How can a small helical protein cover a surface where oily side chains lie among charged ones? This site on Sigma-70 region 2, from Gammaproteobacteria, mixes leucine, phenylalanine and methionine with arginine, lysine and glutamate, and burying a charge without a partner is costly. Every structure and binding effect described here is predicted by computation, and none has been measured in a laboratory.

The target sequence: MAEDEVPDDKQLLAAIASGDTEAITVFYQRHEARVYRYALAKVGDSFAAADILNDVMMQVWRAAAKFEGRAKVTTWLLGIAHNKVVDHWRKVGAREYTELDDSMEDESASGANPAQATEAASDGKLLHACLAKLKPEHREILHLVFFEELGYSEIASIIDVPEGTVKSRVFHARNLMKKQLANATRAA

The starting design, a 66-residue minibinder: MEPTAEELARAALEEFGDEEAKYKLHFARFFKELAREDPELSEEAVERLIVEDVKGYIRAKERAEQ

A model of the two together, with the target as the first chain:
């Protein structure tokens, strides 16, 4: 009879909405890795991802009472994270913002591709180098589909694109990853 | 017999129980599926890369807990 000793996400949000500061701490501890990894997949910079995490949790505090209960809390949370990533790109500059176009040249990623010098020498980091070579949109989509195991409609809601766009990005991102893996395993 | 990457990730999830271990399990499954889909990819070579990544996580986690 101890099934509810650990509050679920909806219970935590209700407590946060009523001003319970311990509930936001528990919520942060439960979800910080999820939000951080999503932000890092998009922005590629650990300091920026940490700032985005903090911005997301502040928004959770402000908006917990507005959660309507129809979507999963994680879907709602990642929607907030998406918005904070967009805000970050707006602050950094207009060139970074135009990268949302699938066909855009990725010159803005000059510092976001850490694979060049260290991965040849590193133990167990080759797969992360492959991921790092993808454009942010493709890293995002692989993260959401395969690491968060979200459905295409949930993802479409999170990143504010049509479901057909989600499907085509998954297809392209998988094909790019296969190419990167082929290169990595051949070079061995 | 050497454990698969998925077996290592599951063992790490059981021992450490954190979100990063869960992420490593999904990571192993994703790359293995990609290798199965493409006949140009060596499943064995990809499996070894995944094992190295999971082992690296386990070593880092063990160091942090000393």

Each round makes one mutation in the binder and compares the result with the baseline, the best design so far.

## Round 1: Leu34

Binder Leu34, on helix 2, rests against the target's Arg174, Met177, Lys178 and Leu181. What follows from changing leucine 34 to aspartate?

Prediction: The design ranks about the same, and the baseline stays. Asp34 forms a salt bridge with target Arg174 and still touches Lys178 as the binder shifts. The charge pair may offset the lost hydrophobic contact.

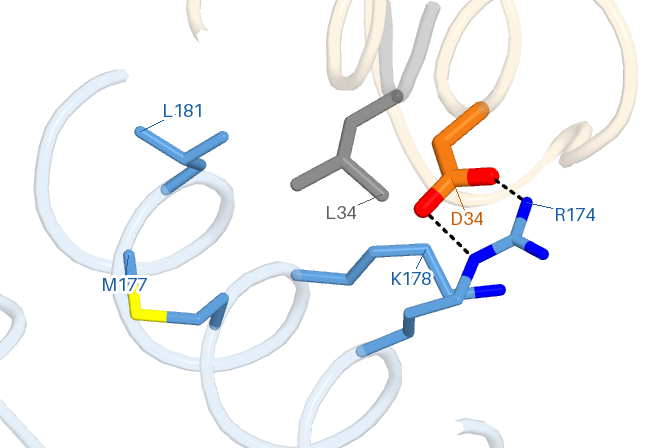
Leucine 34 (gray) to aspartate (orange), with target Arg174, Met177, Lys178 and Leu181 in blue. The close-ups each come from a single predicted structure, whose polar contacts are dashed; the discussion ignores those that don't recur across predictions.

## Round 2: His26

On helix 2, binder His26 lies against target Phe147 and Glu149. How does mutating histidine 26 to glutamate fare?

Prediction: The ranking hardly moves, so histidine remains. Glu26 loses the contact with target Phe147 and sits near the like charge of Glu149. These contacts do not explain why it is tolerated.

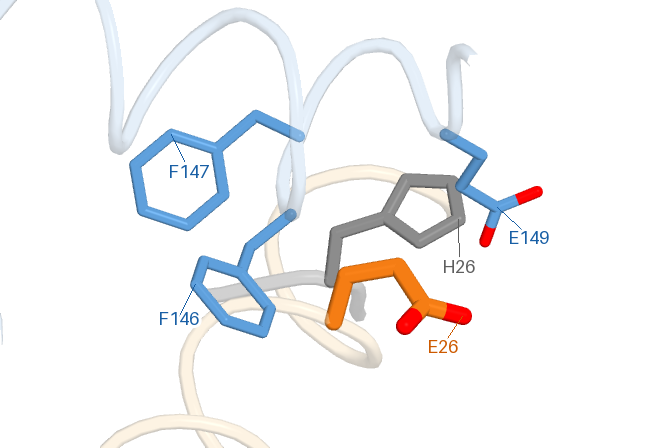
Histidine 26 to glutamate, beside target Phe146, Phe147 and Glu149.

## Round 3: Phe27

Binder Phe27, also on helix 2, meets target Leu127, His128, Leu131 and Phe147. What does changing phenylalanine 27 to asparagine do?

Prediction: The variant ranks roughly level and is not kept. Asn27 only grazes target Leu131, which suggests that the rest of the interface can manage without this ring.

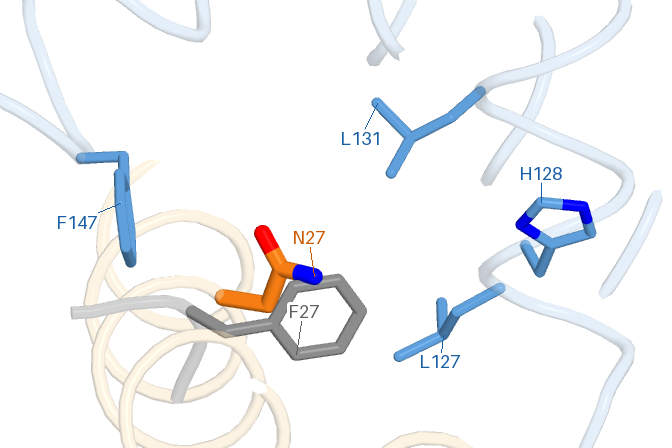
Phenylalanine 27 to asparagine, with target Leu127, His128, Leu131 and Phe147.

## Round 4: Asp53

From helix 3, binder Asp53 touches target Gly124 and hydrogen-bonds to His128. What comes of mutating aspartate 53 to phenylalanine?

Prediction: It ranks much like the baseline, which stands. Phe53 settles against target Leu127 and His128, while binder Phe27 loses those same partners. One ring may simply replace the other.

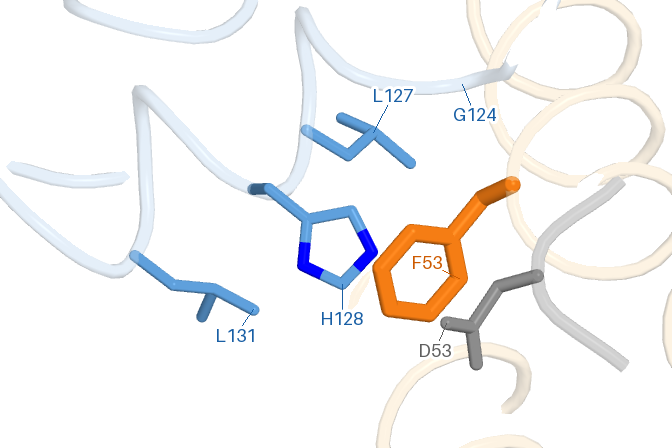
Aspartate 53 to phenylalanine, near target Gly124, Leu127, His128 and Leu131.

## Round 5: Glu20

Binder Glu20, on helix 2, forms a salt bridge with target Arg37. What happens on changing glutamate 20 to arginine?

Prediction: This design ranks better and becomes the baseline. The salt bridge is gone, but binder Arg20 and Lys24 now hydrogen-bond to the backbone of target Gly124, and binder His26 to that of target Phe146. Long, positive side chains suit backbone carbonyl oxygens, and the new bonds plausibly outweigh the loss.

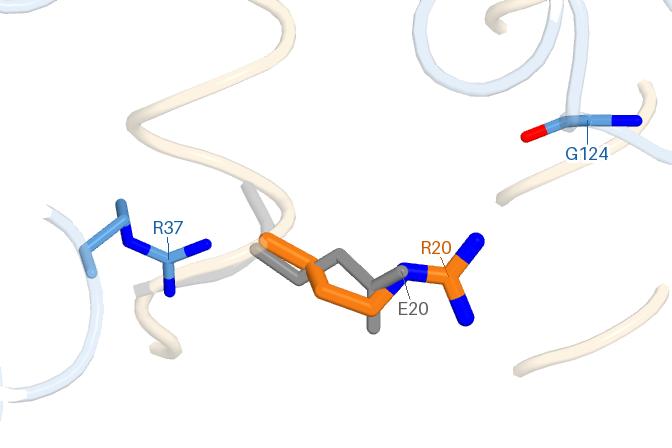
Glutamate 20 to arginine, with the old binder laid onto the new pose and target Arg37 and Gly124 shown.

## Round 6: Asp38

In the loop after helix 2, binder Asp38 brushes target Lys178. What is the effect of mutating aspartate 38 to glutamine?

Prediction: The mutant ranks far worse and is dropped. Gln38 makes fuller contact with target Lys178, so lost packing is no explanation. Aspartate may matter for its charge or for shaping the loop.

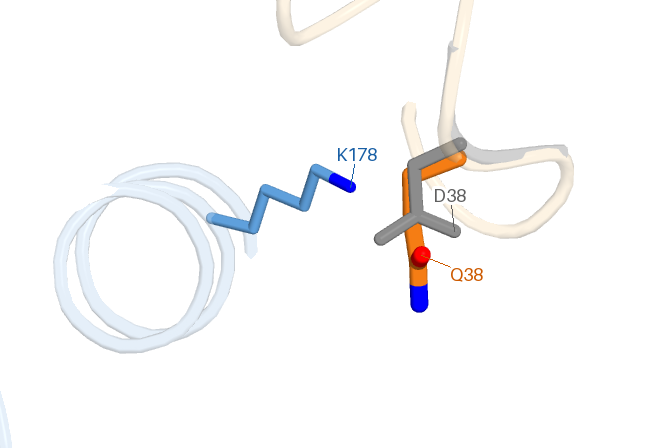
Aspartate 38 to glutamine, next to target Lys178.

## Round 7: Glu37

Binder Glu37, on helix 2, makes salt bridges with target Arg174 and Lys178. How does shortening glutamate 37 to aspartate turn out?

Prediction: The rank is essentially unchanged, and glutamate stays. Asp37 loses target Lys178 but keeps the bridge to Arg174, which appears to suffice.

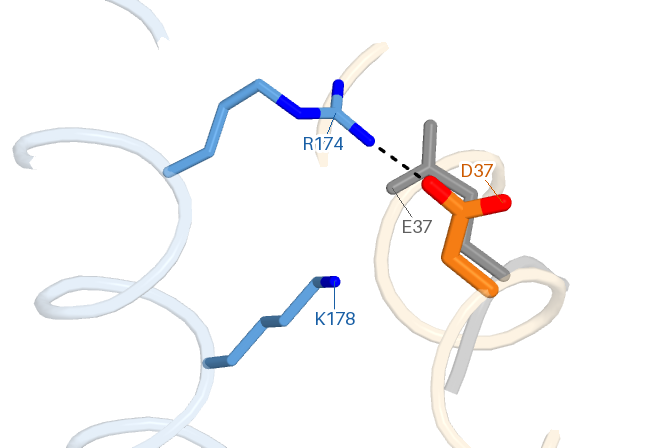
Glutamate 37 to aspartate, with target Arg174 and Lys178.

## Round 8: His26

Binder His26 now hydrogen-bonds to the backbone of target Phe146 and leans on Phe147 and Glu149. Where does changing histidine 26 to asparagine leave the design?

Prediction: It ranks worse, and the baseline holds. Asn26 bonds to the backbone of target Phe147 instead, the pose moves, and binder Lys24 loses its bond to target Gly124. The shorter amide may draw the helix into a less favorable position.

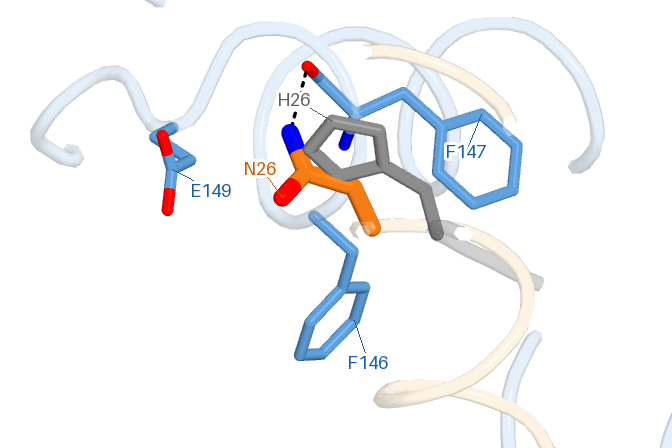
Histidine 26 to asparagine, beside target Phe146, Phe147 and Glu149.

## Round 9: Lys22

On helix 2, binder Lys22 touches target Phe147. What results from mutating lysine 22 to glutamate?

Prediction: The variant ranks better, so Glu22 joins Arg20 in the baseline. It still touches target Phe147, and binder Tyr23 gains a hydrogen bond to target His143. That bond may help, as may a better charge balance beside the binder's Arg20 and Lys24.

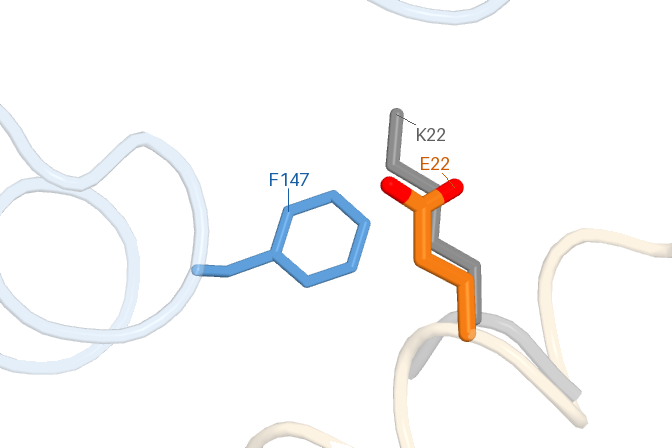
Lysine 22 to glutamate, with target Phe147.

## Round 10: Gly56

Binder Gly56, on helix 3, lies in faint contact with target Ala121, Ser122, Asp123 and Gly124. What does changing glycine 56 to phenylalanine bring?

Prediction: Ranking far worse, this mutation is discarded. Phe56 merely skims target Asp123, and binder Arg20 and Lys24 lose their bonds to target Gly124. The ring probably prevents a close approach to this stretch.

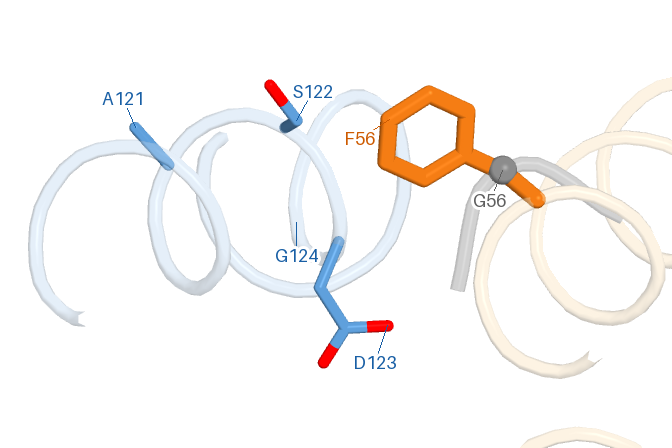
Glycine 56 to phenylalanine, near target Ala121, Ser122, Asp123 and Gly124.

## Round 11: Glu22

Binder Glu22 sits against target Phe147. How does mutating glutamate 22 to arginine compare?

Prediction: The design ranks far worse, and glutamate is retained. Arg22 finds no stable partner, and in the shifted pose binder Arg20 leaves target Gly124 and approaches the like charge of target Arg37. The bond from binder Tyr23 to target His143 also goes. Since glutamate outranks both lysine and arginine, charge is a likely factor.

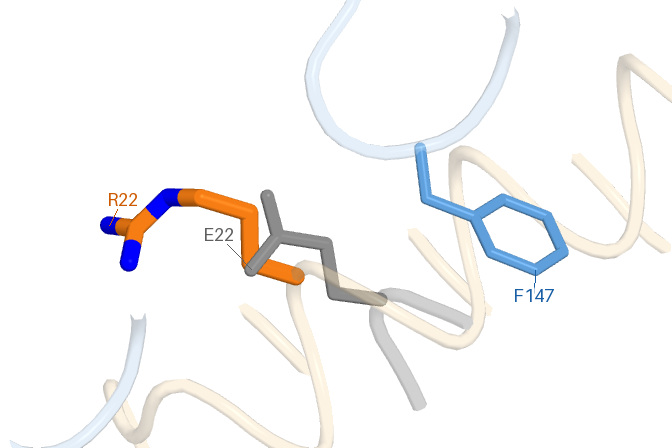
Glutamate 22 to arginine, with target Phe147.

## Round 12: Asp38

In the current baseline, the binder's loop residue Asp38 rests on target Lys178. What follows from changing aspartate 38 to leucine?

Prediction: Leucine ranks far worse and is not adopted. It keeps the contact with target Lys178, but the binder moves and its Arg20 lets go of target Gly124. With polar glutamine and oily leucine both faring poorly, aspartate's charge or loop geometry seems to be what counts.

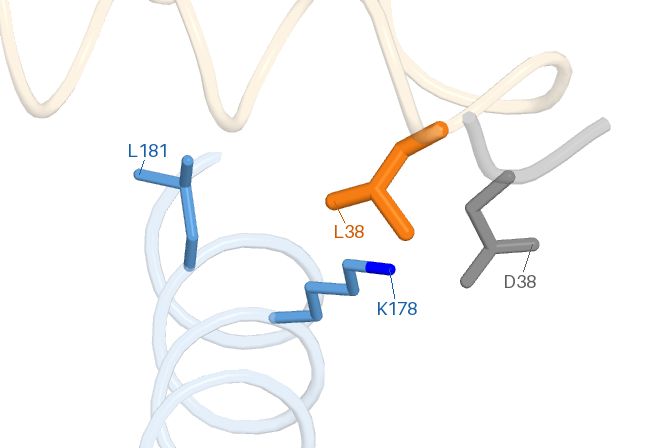
Aspartate 38 to leucine, near target Lys178 and Leu181.

## Round 13: Glu52

Binder Glu52, on helix 3, only just reaches target Ala121 and Ser122. What does mutating glutamate 52 to lysine do?

Prediction: The two designs rank about equally, leaving the baseline in place. Lys52 lies along target Thr118, Ala121 and Ser122, but this added contact apparently contributes little.

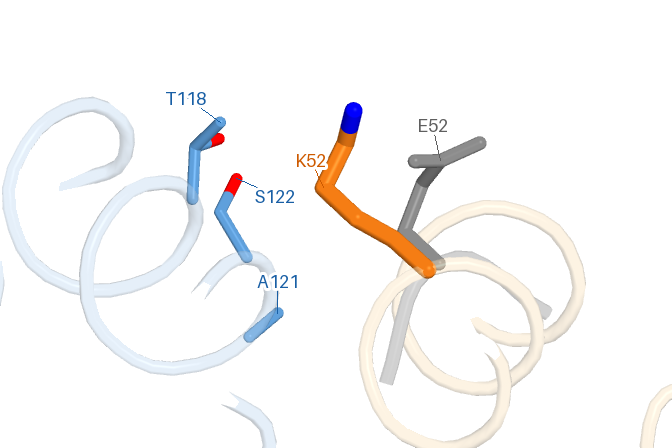
Glutamate 52 to lysine, with target Thr118, Ala121 and Ser122.

## Round 14: Phe30

Binder Phe30, on helix 2, nestles among target Leu142, Phe146, Arg174 and Met177. What happens on changing phenylalanine 30 to glycine?

Prediction: It ranks about the same, and phenylalanine stays. Gly30 scarcely reaches target Phe146, but binder Leu34 now touches that ring, and binder Arg29 forms a salt bridge with target Glu149. These neighbors may compensate.

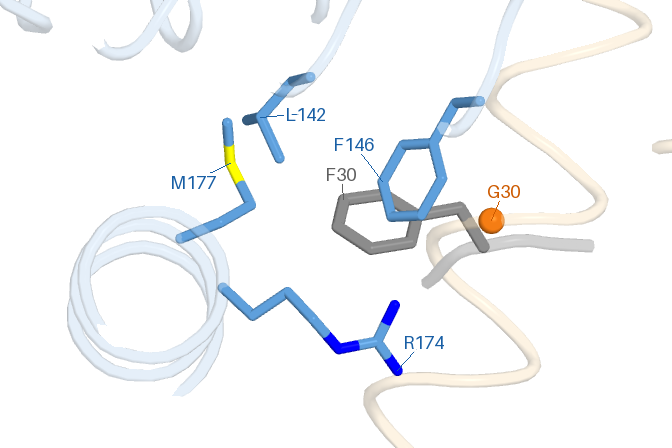
Phenylalanine 30 to glycine, among target Leu142, Phe146, Arg174 and Met177.

## Round 15: His26

With Glu22 now in the binder, its His26 bonds to the backbone of target Phe146 and touches Phe146, Phe147 and Glu149. How does histidine 26 to asparagine fare in this setting?

Prediction: Again it ranks worse and is set aside. Asn26 hydrogen-bonds to target Glu149 and the backbone of Phe147, but the pose shifts and binder Arg20 loses target Gly124. The local bonds seem to come at the expense of the wider fit.

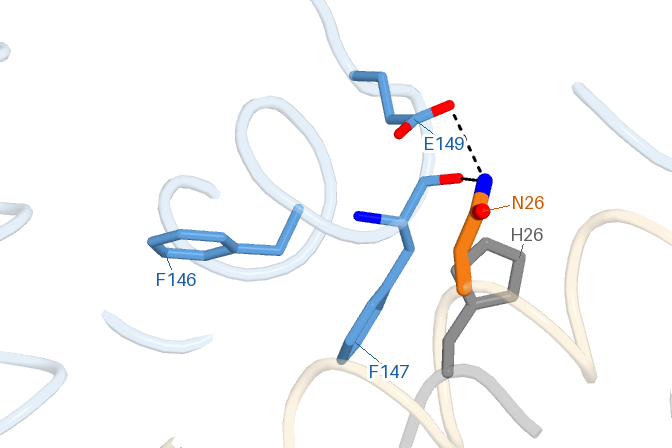
Histidine 26 to asparagine, with target Phe146, Phe147 and Glu149.

## Round 16: Leu34

Binder Leu34 still contacts target Arg174, Met177, Lys178 and Leu181. What comes of mutating leucine 34 to arginine?

Prediction: The variant ranks far worse, and the baseline stands. No reliable pose emerges, so its contacts cannot be read. Since aspartate is tolerated here in the starting design, repulsion from target Arg174 and Lys178, perhaps with crowding, is a plausible cause.

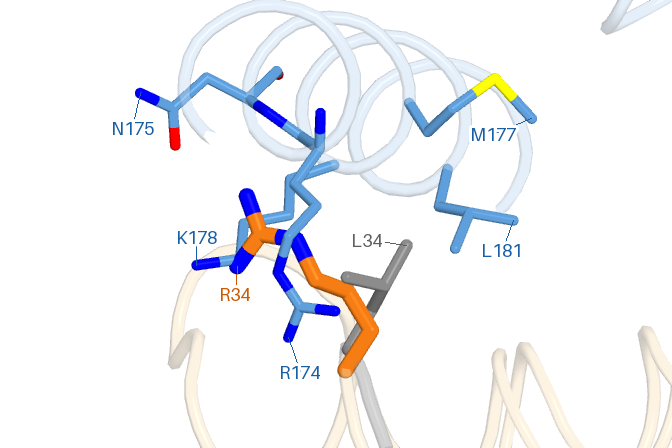
Leucine 34 to arginine, laid onto the earlier design's pose, with target Arg174, Asn175, Met177, Lys178 and Leu181.

## What this target wants

The best design carries glutamate 20 to arginine and lysine 22 to glutamate. It ranks far better than the start, and its interface is predicted with confidence.

Its sequence: MEPTAEELARAALEEFGDERAEYKLHFARFFKELAREDPELSEEAVERLIVEDVKGYIRAKERAEQ

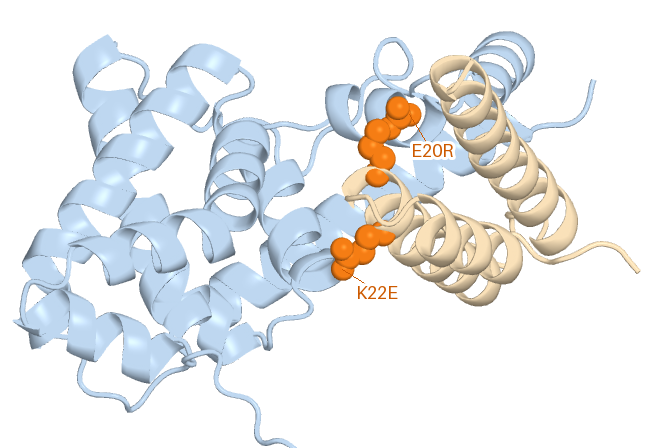
The whole final complex, with the target pale blue, the binder pale orange and the side chains that differ from the start as orange spheres.

Early in binder helix 2, the predictions favor Arg20 and Lys24 as hydrogen-bond donors to the backbone of target Gly124, an acidic residue at 22, and Tyr23 bonded to target His143. Histidine suits binder position 26, although glutamate is tolerated in the starting design.

Binder Phe27, Phe30, Phe31 and Leu34 cover the target's hydrophobic surface in the model, yet positions 27, 30 and 34 each tolerate a smaller replacement. Facing target Arg174 and Lys178, the predictions favor aspartate at binder position 38 and accept either acid at 37.

In the binder, they argue against arginine at 22 or 34, asparagine at 26, glutamine or leucine at 38, and a bulky ring in place of Gly56.